Interviewer: The target is ribosome-binding factor A from Halobacteriovorax: MGASSGKKNILSEKILNAANAFIRTSVSDPSLTFVSITRVELSDDLSNSKLYWDTFDASRRGDSKKAILAITGKLRTHLSKLLKMRHVPTITFVYDSQYDEEKKIEDLLDDEAKKGKGIS

The starting minibinder is: SNRLKPRDKRIFLSASKNLAHALRERAAGDESQTKVIRGHMEQLERQFQPLRDEPATIPLKEKYEETKRAAEAGEYARALELAEQLIELVRAQ

Predicted starting complex, target first:
């Protein structure tokens, strides 16, 4: 059974705020220093969540990815206690790659244009 | 022009919104948010450090320092108002 749009939005906002607070107060890994959860997407039945993340320090993205994946279980446990939910959504961390994907598409189109010029 | 890179803008916006949320909860009486406020302020300060020479950050840093002073003085409702102004300055970037 899917939840109403309002309940989904309320829960998404709660997860977003709690995850960012958890990272700032409960995890001492320096690889998370510049990491923020930028948005949360919930499935319609509230059983799965995607927590999008980005980092201010792109040079350490790989270390940040490892660190954020490592806290998945602790965060889910924290959310269970904080939200008093019997069935806390599963948590999947997704790198917020919107600009990187747009850049890749732009670069790919430029490369195809250079191929066309070289062939012609 | 004198603007933040889009990724930097998104991260500053996220951190500023997190700070405002924690300030709102603290102003409403949730004393556990004091530690959360400190954590978000530390993150913002670390984000400002590598951009200290960027002119685009000057008005953001000034508003952040006003917010920090109010929060450290325990003036959480005022700090929230200032944090909301910070959010609007980041959005205008």
């Amino acid at each position: 059974m899917g939840a109403s749009s309002g309940k989904k939005n309320i829960l998404s906002e709660k997860i977003l705020n709690a995850a960012n607070a958890f990272i700032r107060t409960s995890v001492s890994d320096p690889s998370l220093t510049f990491v923020s959860i930028t948005r949360v997407e919930l499935s319609d039945d509230l059983s799965n969540s995607k927590l999008y993340w980005d980092t201010f320090d792109a040079s350490r993205r790989g270390d940040s990815k490892k660190a954020i994946l490592a806290i998945t279980g602790k965060l889910r446990t924290h959310l269970s206690k904080l939200l008093k939910m019997r069935h806390v959504p599963t948590i999947t961390f997704v790198y917020d790659s919107q600009y990187d994907e747009e850049k890749k598409i732009e670069d790919l189109l430029d490369d195809e244009a250079k191929k066309g010029k070289g062939i012609s | 022009s004198n603007r933040l890179k889009p990724r930097d803008k998104r991260i500053f916006l996220s951190a500023s919104k997190n700070l405002a949320h924690a300030l709102r909860e603290r102003a409403a009486g949730d004393e556990s948010q004091t530690k959360v406020i400190r954590g978000h302020m530390e993150q913002l300060e670390r984000q400002f450090q590598p951009l200290r020479d960027e002119p685009a950050t000057i008005p953001l840093k000034e508003k952040y320092e006003e917010t920090k002073r109010a929060a450290e003085a325990g003036e959480y409702a005022r700090a929230l108002e200032l944090a909301e102004q910070l959010i609007e300055l980041v959005r205008a970037q």

Designer: All structures and binding effects here are computed predictions, not experimental measurements.

Interviewer: What do the binder edits R10L and Q43W do together?

Designer: They are expected to hurt. On helix 1, Leu10 loses arginine's salt bridge to target Asp54. On helix 2, Trp43 trades hydrogen bonds to target Arg24 and Ser36 for contact with Phe34, Val35, Ser36 and Phe56. The binder shifts, perhaps to accommodate the large ring. The starting design remains the template, the best design so far.

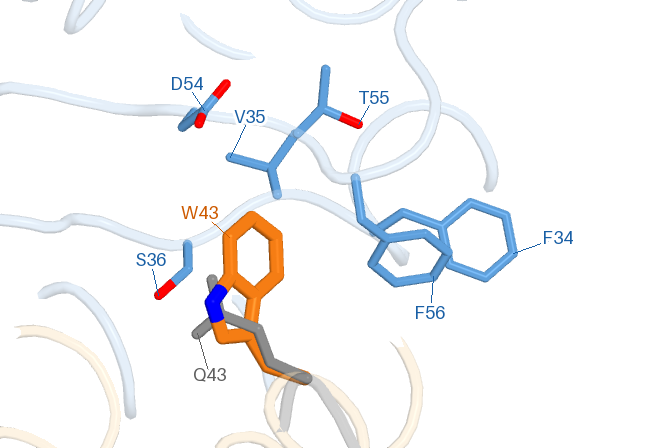
Q43W, with the old binder overlaid on the new pose, shows the old side chain in gray, the new in orange, and target residues including Phe34, Ser36 and Phe56 in blue. Throughout, dashed lines are the polar contacts of just the one model drawn; the text follows the consensus of the predictions, so the two can differ.

Interviewer: What about D8H, on helix 1?

Designer: It is predicted to be helpful. Both side chains touch target Phe56, but histidine's ring may suit that aromatic surface better than a negative charge does. This mutant becomes the template.

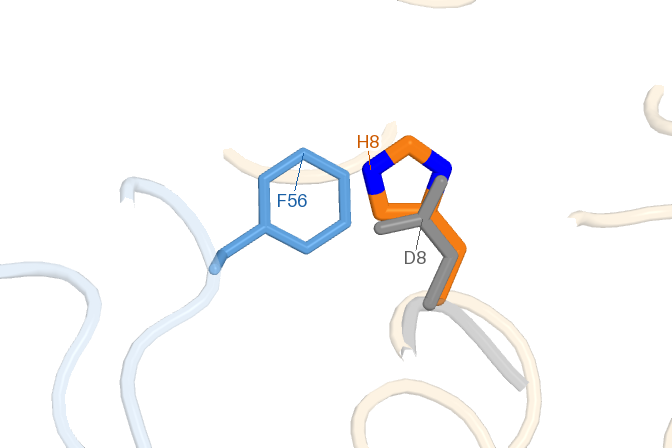
D8H is shown beside target Phe56.

Interviewer: And I11L with Q43H?

Designer: The pair is computed to be strongly favorable, and both edits join the template. Leu11 keeps isoleucine's contacts with target Asp54 and Phe56, though not Thr55. His43 preserves the hydrogen bonds to target Arg24 and Ser36, adds one to the Thr33 backbone, and meets Phe34. This mutant alone cannot apportion the gain.

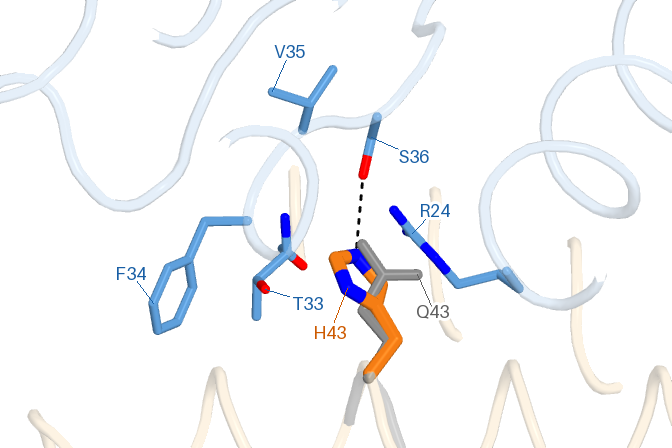
Q43H is shown with target Arg24, Thr33, Phe34 and Ser36.

Interviewer: How do F12W and H21I fare?

Designer: Together they are predicted to be harmful, so the template stays. Trp12 loses phenylalanine's steady contact with target Phe56, and Ile21 only grazes target Asn17, where histidine rests. Either loss along helix 1 could be responsible.

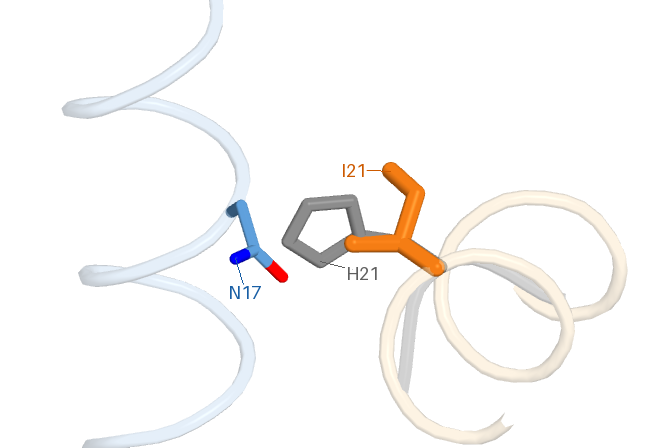
H21I is shown beside target Asn17.

Interviewer: What about V36I and Q47M, on helix 2?

Designer: They are predicted to be harmless, but bring no gain and are not kept. Ile36 still lies against target Ala21 and Thr25, and Met47 against target Phe56. Binder His43 loses touch with target Phe34 and Ser36 at no evident net cost.

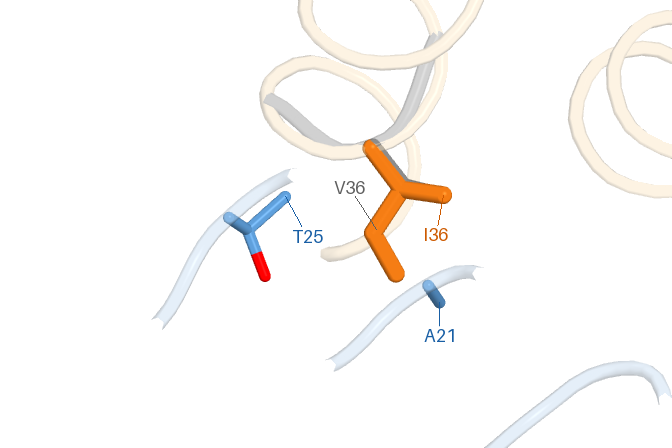
V36I is shown with target Ala21 and Thr25.

Interviewer: And R46E with L51Y?

Designer: This mutant is computed to be neutral, leaving the template unchanged. Glu46 loses arginine's hydrogen bond to target Thr33 but still leans on Thr33 and Phe34. Tyr51 meets target Phe56, as leucine does. The charge reversal suggests that binder position 46 need not be positive.

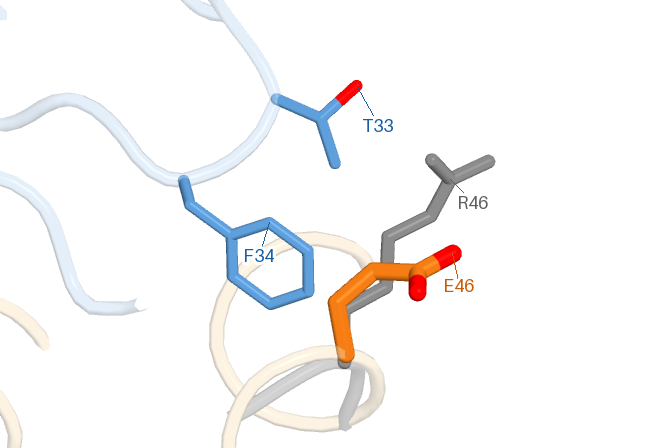
R46E is shown with target Thr33 and Phe34.

Interviewer: What does H43F do alone?

Designer: It is expected to hurt, so His43 stays. Phenylalanine touches target Arg24, Thr33, Phe34 and Val35, but cannot make histidine's hydrogen bonds, and binder His40 loses contact with target Arg24. The site seems to need polar atoms more than it needs a ring.

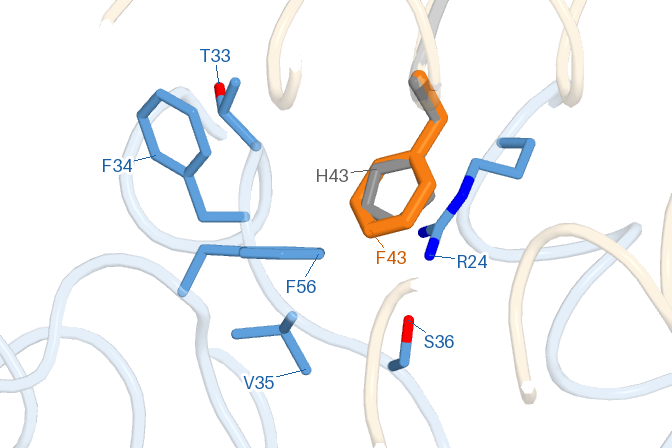
H43F is shown with target Arg24, Thr33, Phe34, Val35 and Ser36.

Interviewer: How about K35F and L51F?

Designer: The pair is computed to be unfavorable and is dropped. Phe35 meets target Thr25 and Phe51 meets target Phe56, just as the old residues do, so the contacts don't explain the result.

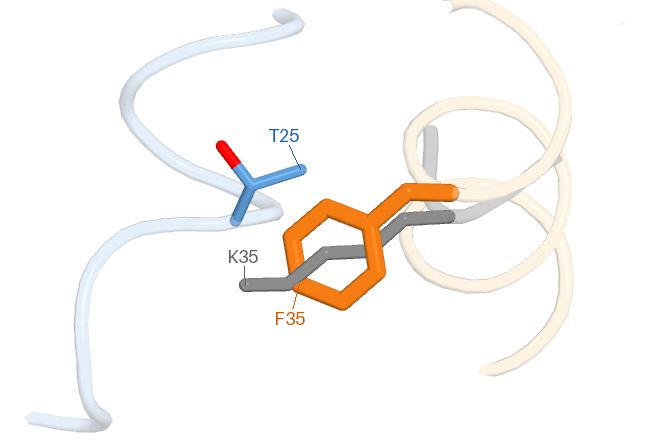
K35F is shown beside target Thr25.

Interviewer: What happens with L11D?

Designer: It is predicted to be very harmful, and the template keeps Leu11. Leucine sits against target Asp54 and Phe56, whereas aspartate finds no lasting partner. Binder Phe12 also loses target Phe56, and binder His43 its hydrogen bond to target Ser36. A carboxylate is probably ill suited to a spot between another acid and a hydrophobic ring.

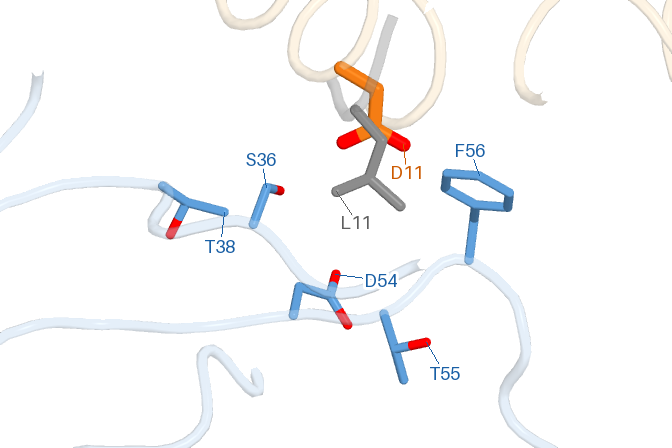
L11D is shown with target Asp54, Thr55 and Phe56.

Interviewer: And K35L?

Designer: It is expected to make little difference and is not kept. Leucine rests on target Thr25 as lysine does, suggesting that an aliphatic chain serves here without the charge.

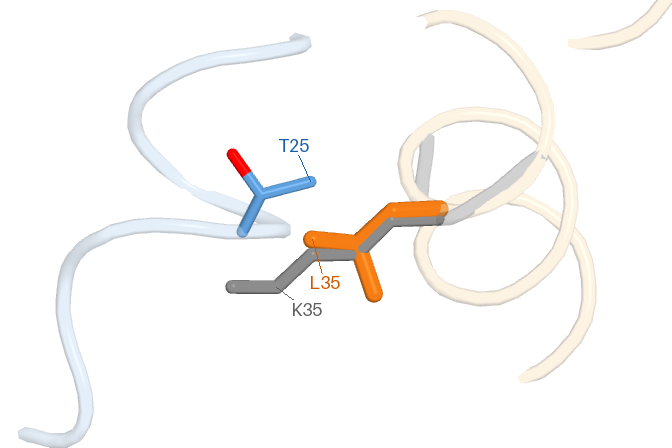
K35L is shown beside target Thr25.

Interviewer: What about H43T with R46I?

Designer: They are expected to hurt greatly, so the template stands. Thr43 still hydrogen bonds to target Arg24 but loses Ser36, Phe34 and the Thr33 backbone, plausibly because it is too short. Ile46 stays against target Thr33 and Phe34 without arginine's hydrogen bond. Glu46 lacks that bond too and appears tolerated, which points toward position 43 without isolating it.

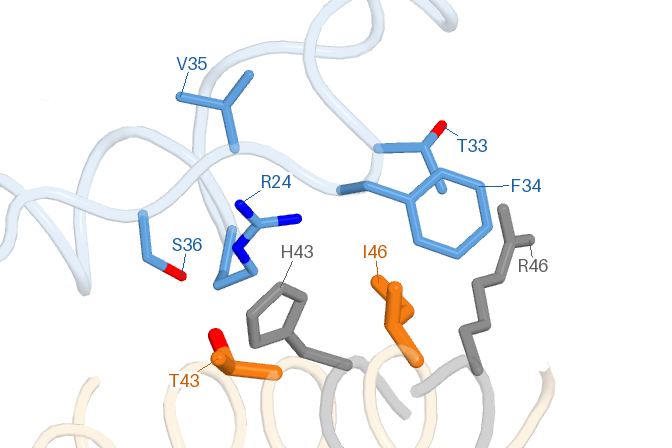
H43T and R46I are shown with target Arg24, Thr33, Phe34 and Ser36.

Interviewer: How does R10L fare alongside V36T?

Designer: The combination is predicted to be harmless, though not carried forward. Leu10 exchanges salt bridges to target Asp54 and Asp96 for contact with Thr38 and Tyr99. Thr36 keeps target Ala21 but loses Thr25. This makes Trp43 the likelier culprit in the first mutant, although the templates differ.

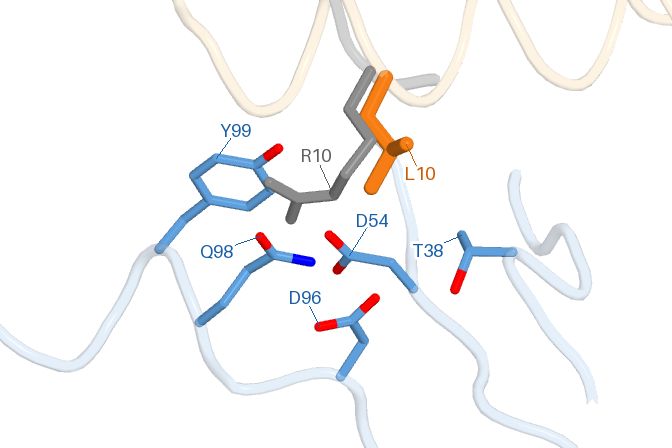
R10L is shown with target Thr38, Asp54, Asp96 and Tyr99.

Interviewer: And S14Q with P50F?

Designer: They are expected to help, and this mutant becomes the template. On helix 1, Ser14 brushes target Ser36 and Ile37, while Gln14 also reaches Leu16, Asn20 and Thr38, all lightly. On helix 2, Pro50 touches only target Phe56, while Phe50 adds Phe34 and Asp57. Binder His8 also gains a hydrogen bond to the target's Phe56 backbone. Either edit could supply the benefit.

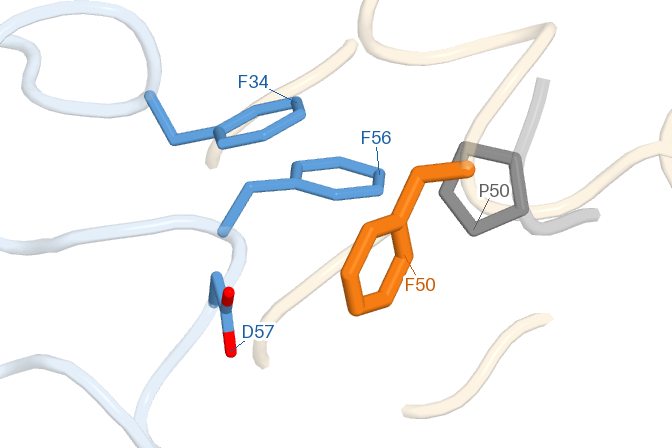
P50F is shown with target Phe34, Phe56 and Asp57.

Interviewer: What if H43Q restores the original glutamine?

Designer: That is computed to be neutral, and His43 stays. Glutamine keeps the hydrogen bonds to target Arg24 and Ser36, loses Phe34, and bonds to the backbone of Val35 instead of Thr33. By inference, the earlier large gain owes more to I11L than to Q43H.

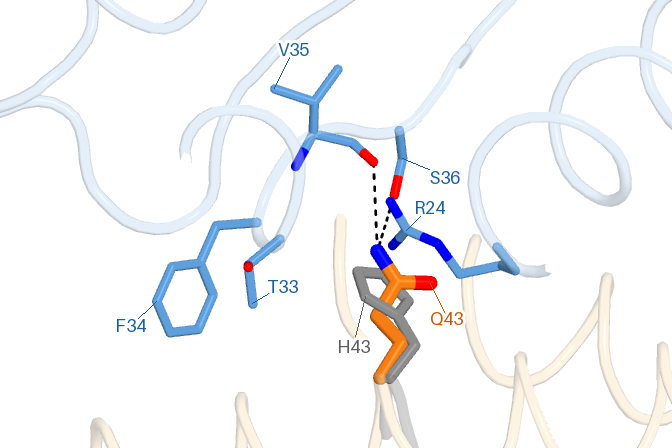
H43Q is shown with target Arg24, Thr33, Val35 and Ser36.

Interviewer: What does F50A do?

Designer: It is predicted to be harmless, and the template is unchanged. Alanine retains target Phe34 but loses Phe56 and Asp57, and binder His8 loses its hydrogen bond to the target backbone. The ring thus seems dispensable, so the gain from S14Q with P50F may come from Gln14 or from removing a proline from a helix.

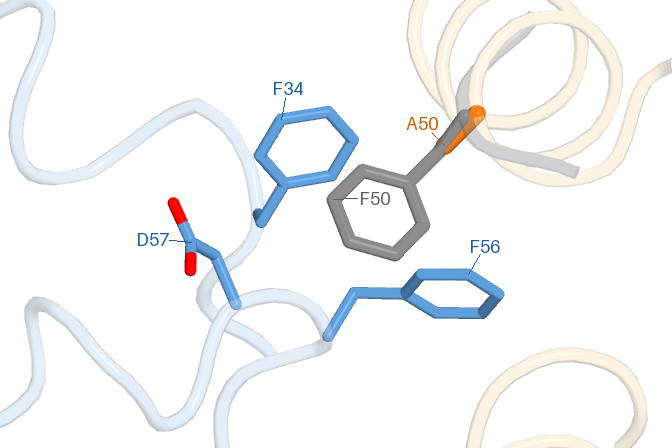
F50A is shown with target Phe34, Phe56 and Asp57.

Interviewer: And P6A with H43Q?

Designer: They are expected neither to help nor to hurt, and are not kept. Ala6, on helix 1, touches target Tyr99 as proline does, while Gln43 again preserves histidine's hydrogen bonds to target Arg24 and Ser36.

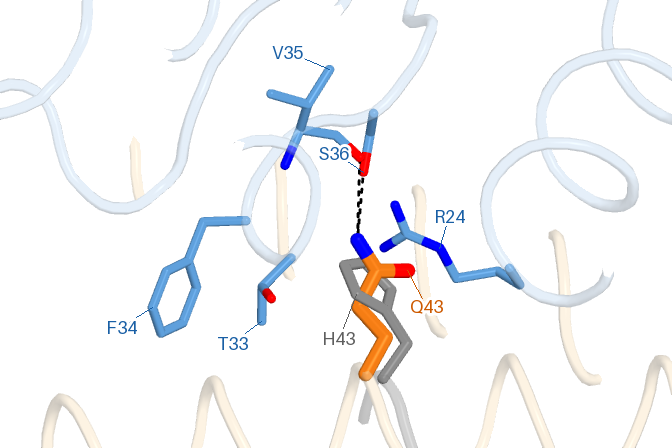
H43Q is shown among target Arg24, Thr33, Phe34, Val35 and Ser36.

Interviewer: Which design ranks best overall?

Designer: The template carrying D8H, I11L, S14Q, Q43H and P50F is computed to be far more favorable than the start, with a confidently predicted interface: SNRLKPRHKRLFLQASKNLAHALRERAAGDESQTKVIRGHMEHLERQFQFLRDEPATIPLKEKYEETKRAAEAGEYARALELAEQLIELVRAQ

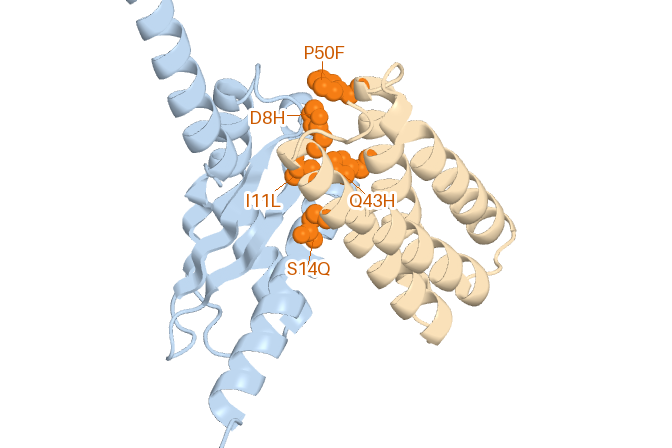
The final complex shows the target in pale blue and the binder in pale orange, with side chains that differ from the start as orange spheres.

Interviewer: What does this target want from a binder?

Designer: The predictions favor surrounding target Phe56 with uncharged side chains, here binder His8, Leu11, Phe12, Gln47, Phe50 and Leu51. Leucine appears best among those tried at 11, histidine is preferred to aspartate at 8, and alanine suffices at 50. At binder position 43, they favor histidine or glutamine, polar and long enough to hydrogen bond to both target Arg24 and Ser36. Binder Arg7 forms salt bridges with target Asp54 and Asp100, but no edit tests its importance.

Binder positions 6, 10, 35, 36, 46 and 47 appear more forgiving. The predictions argue against aspartate at 11 and phenylalanine at 43. Less certainly, since the edits come in pairs, they also disfavor tryptophan or threonine at 43, F12W with H21I, and K35F with L51F.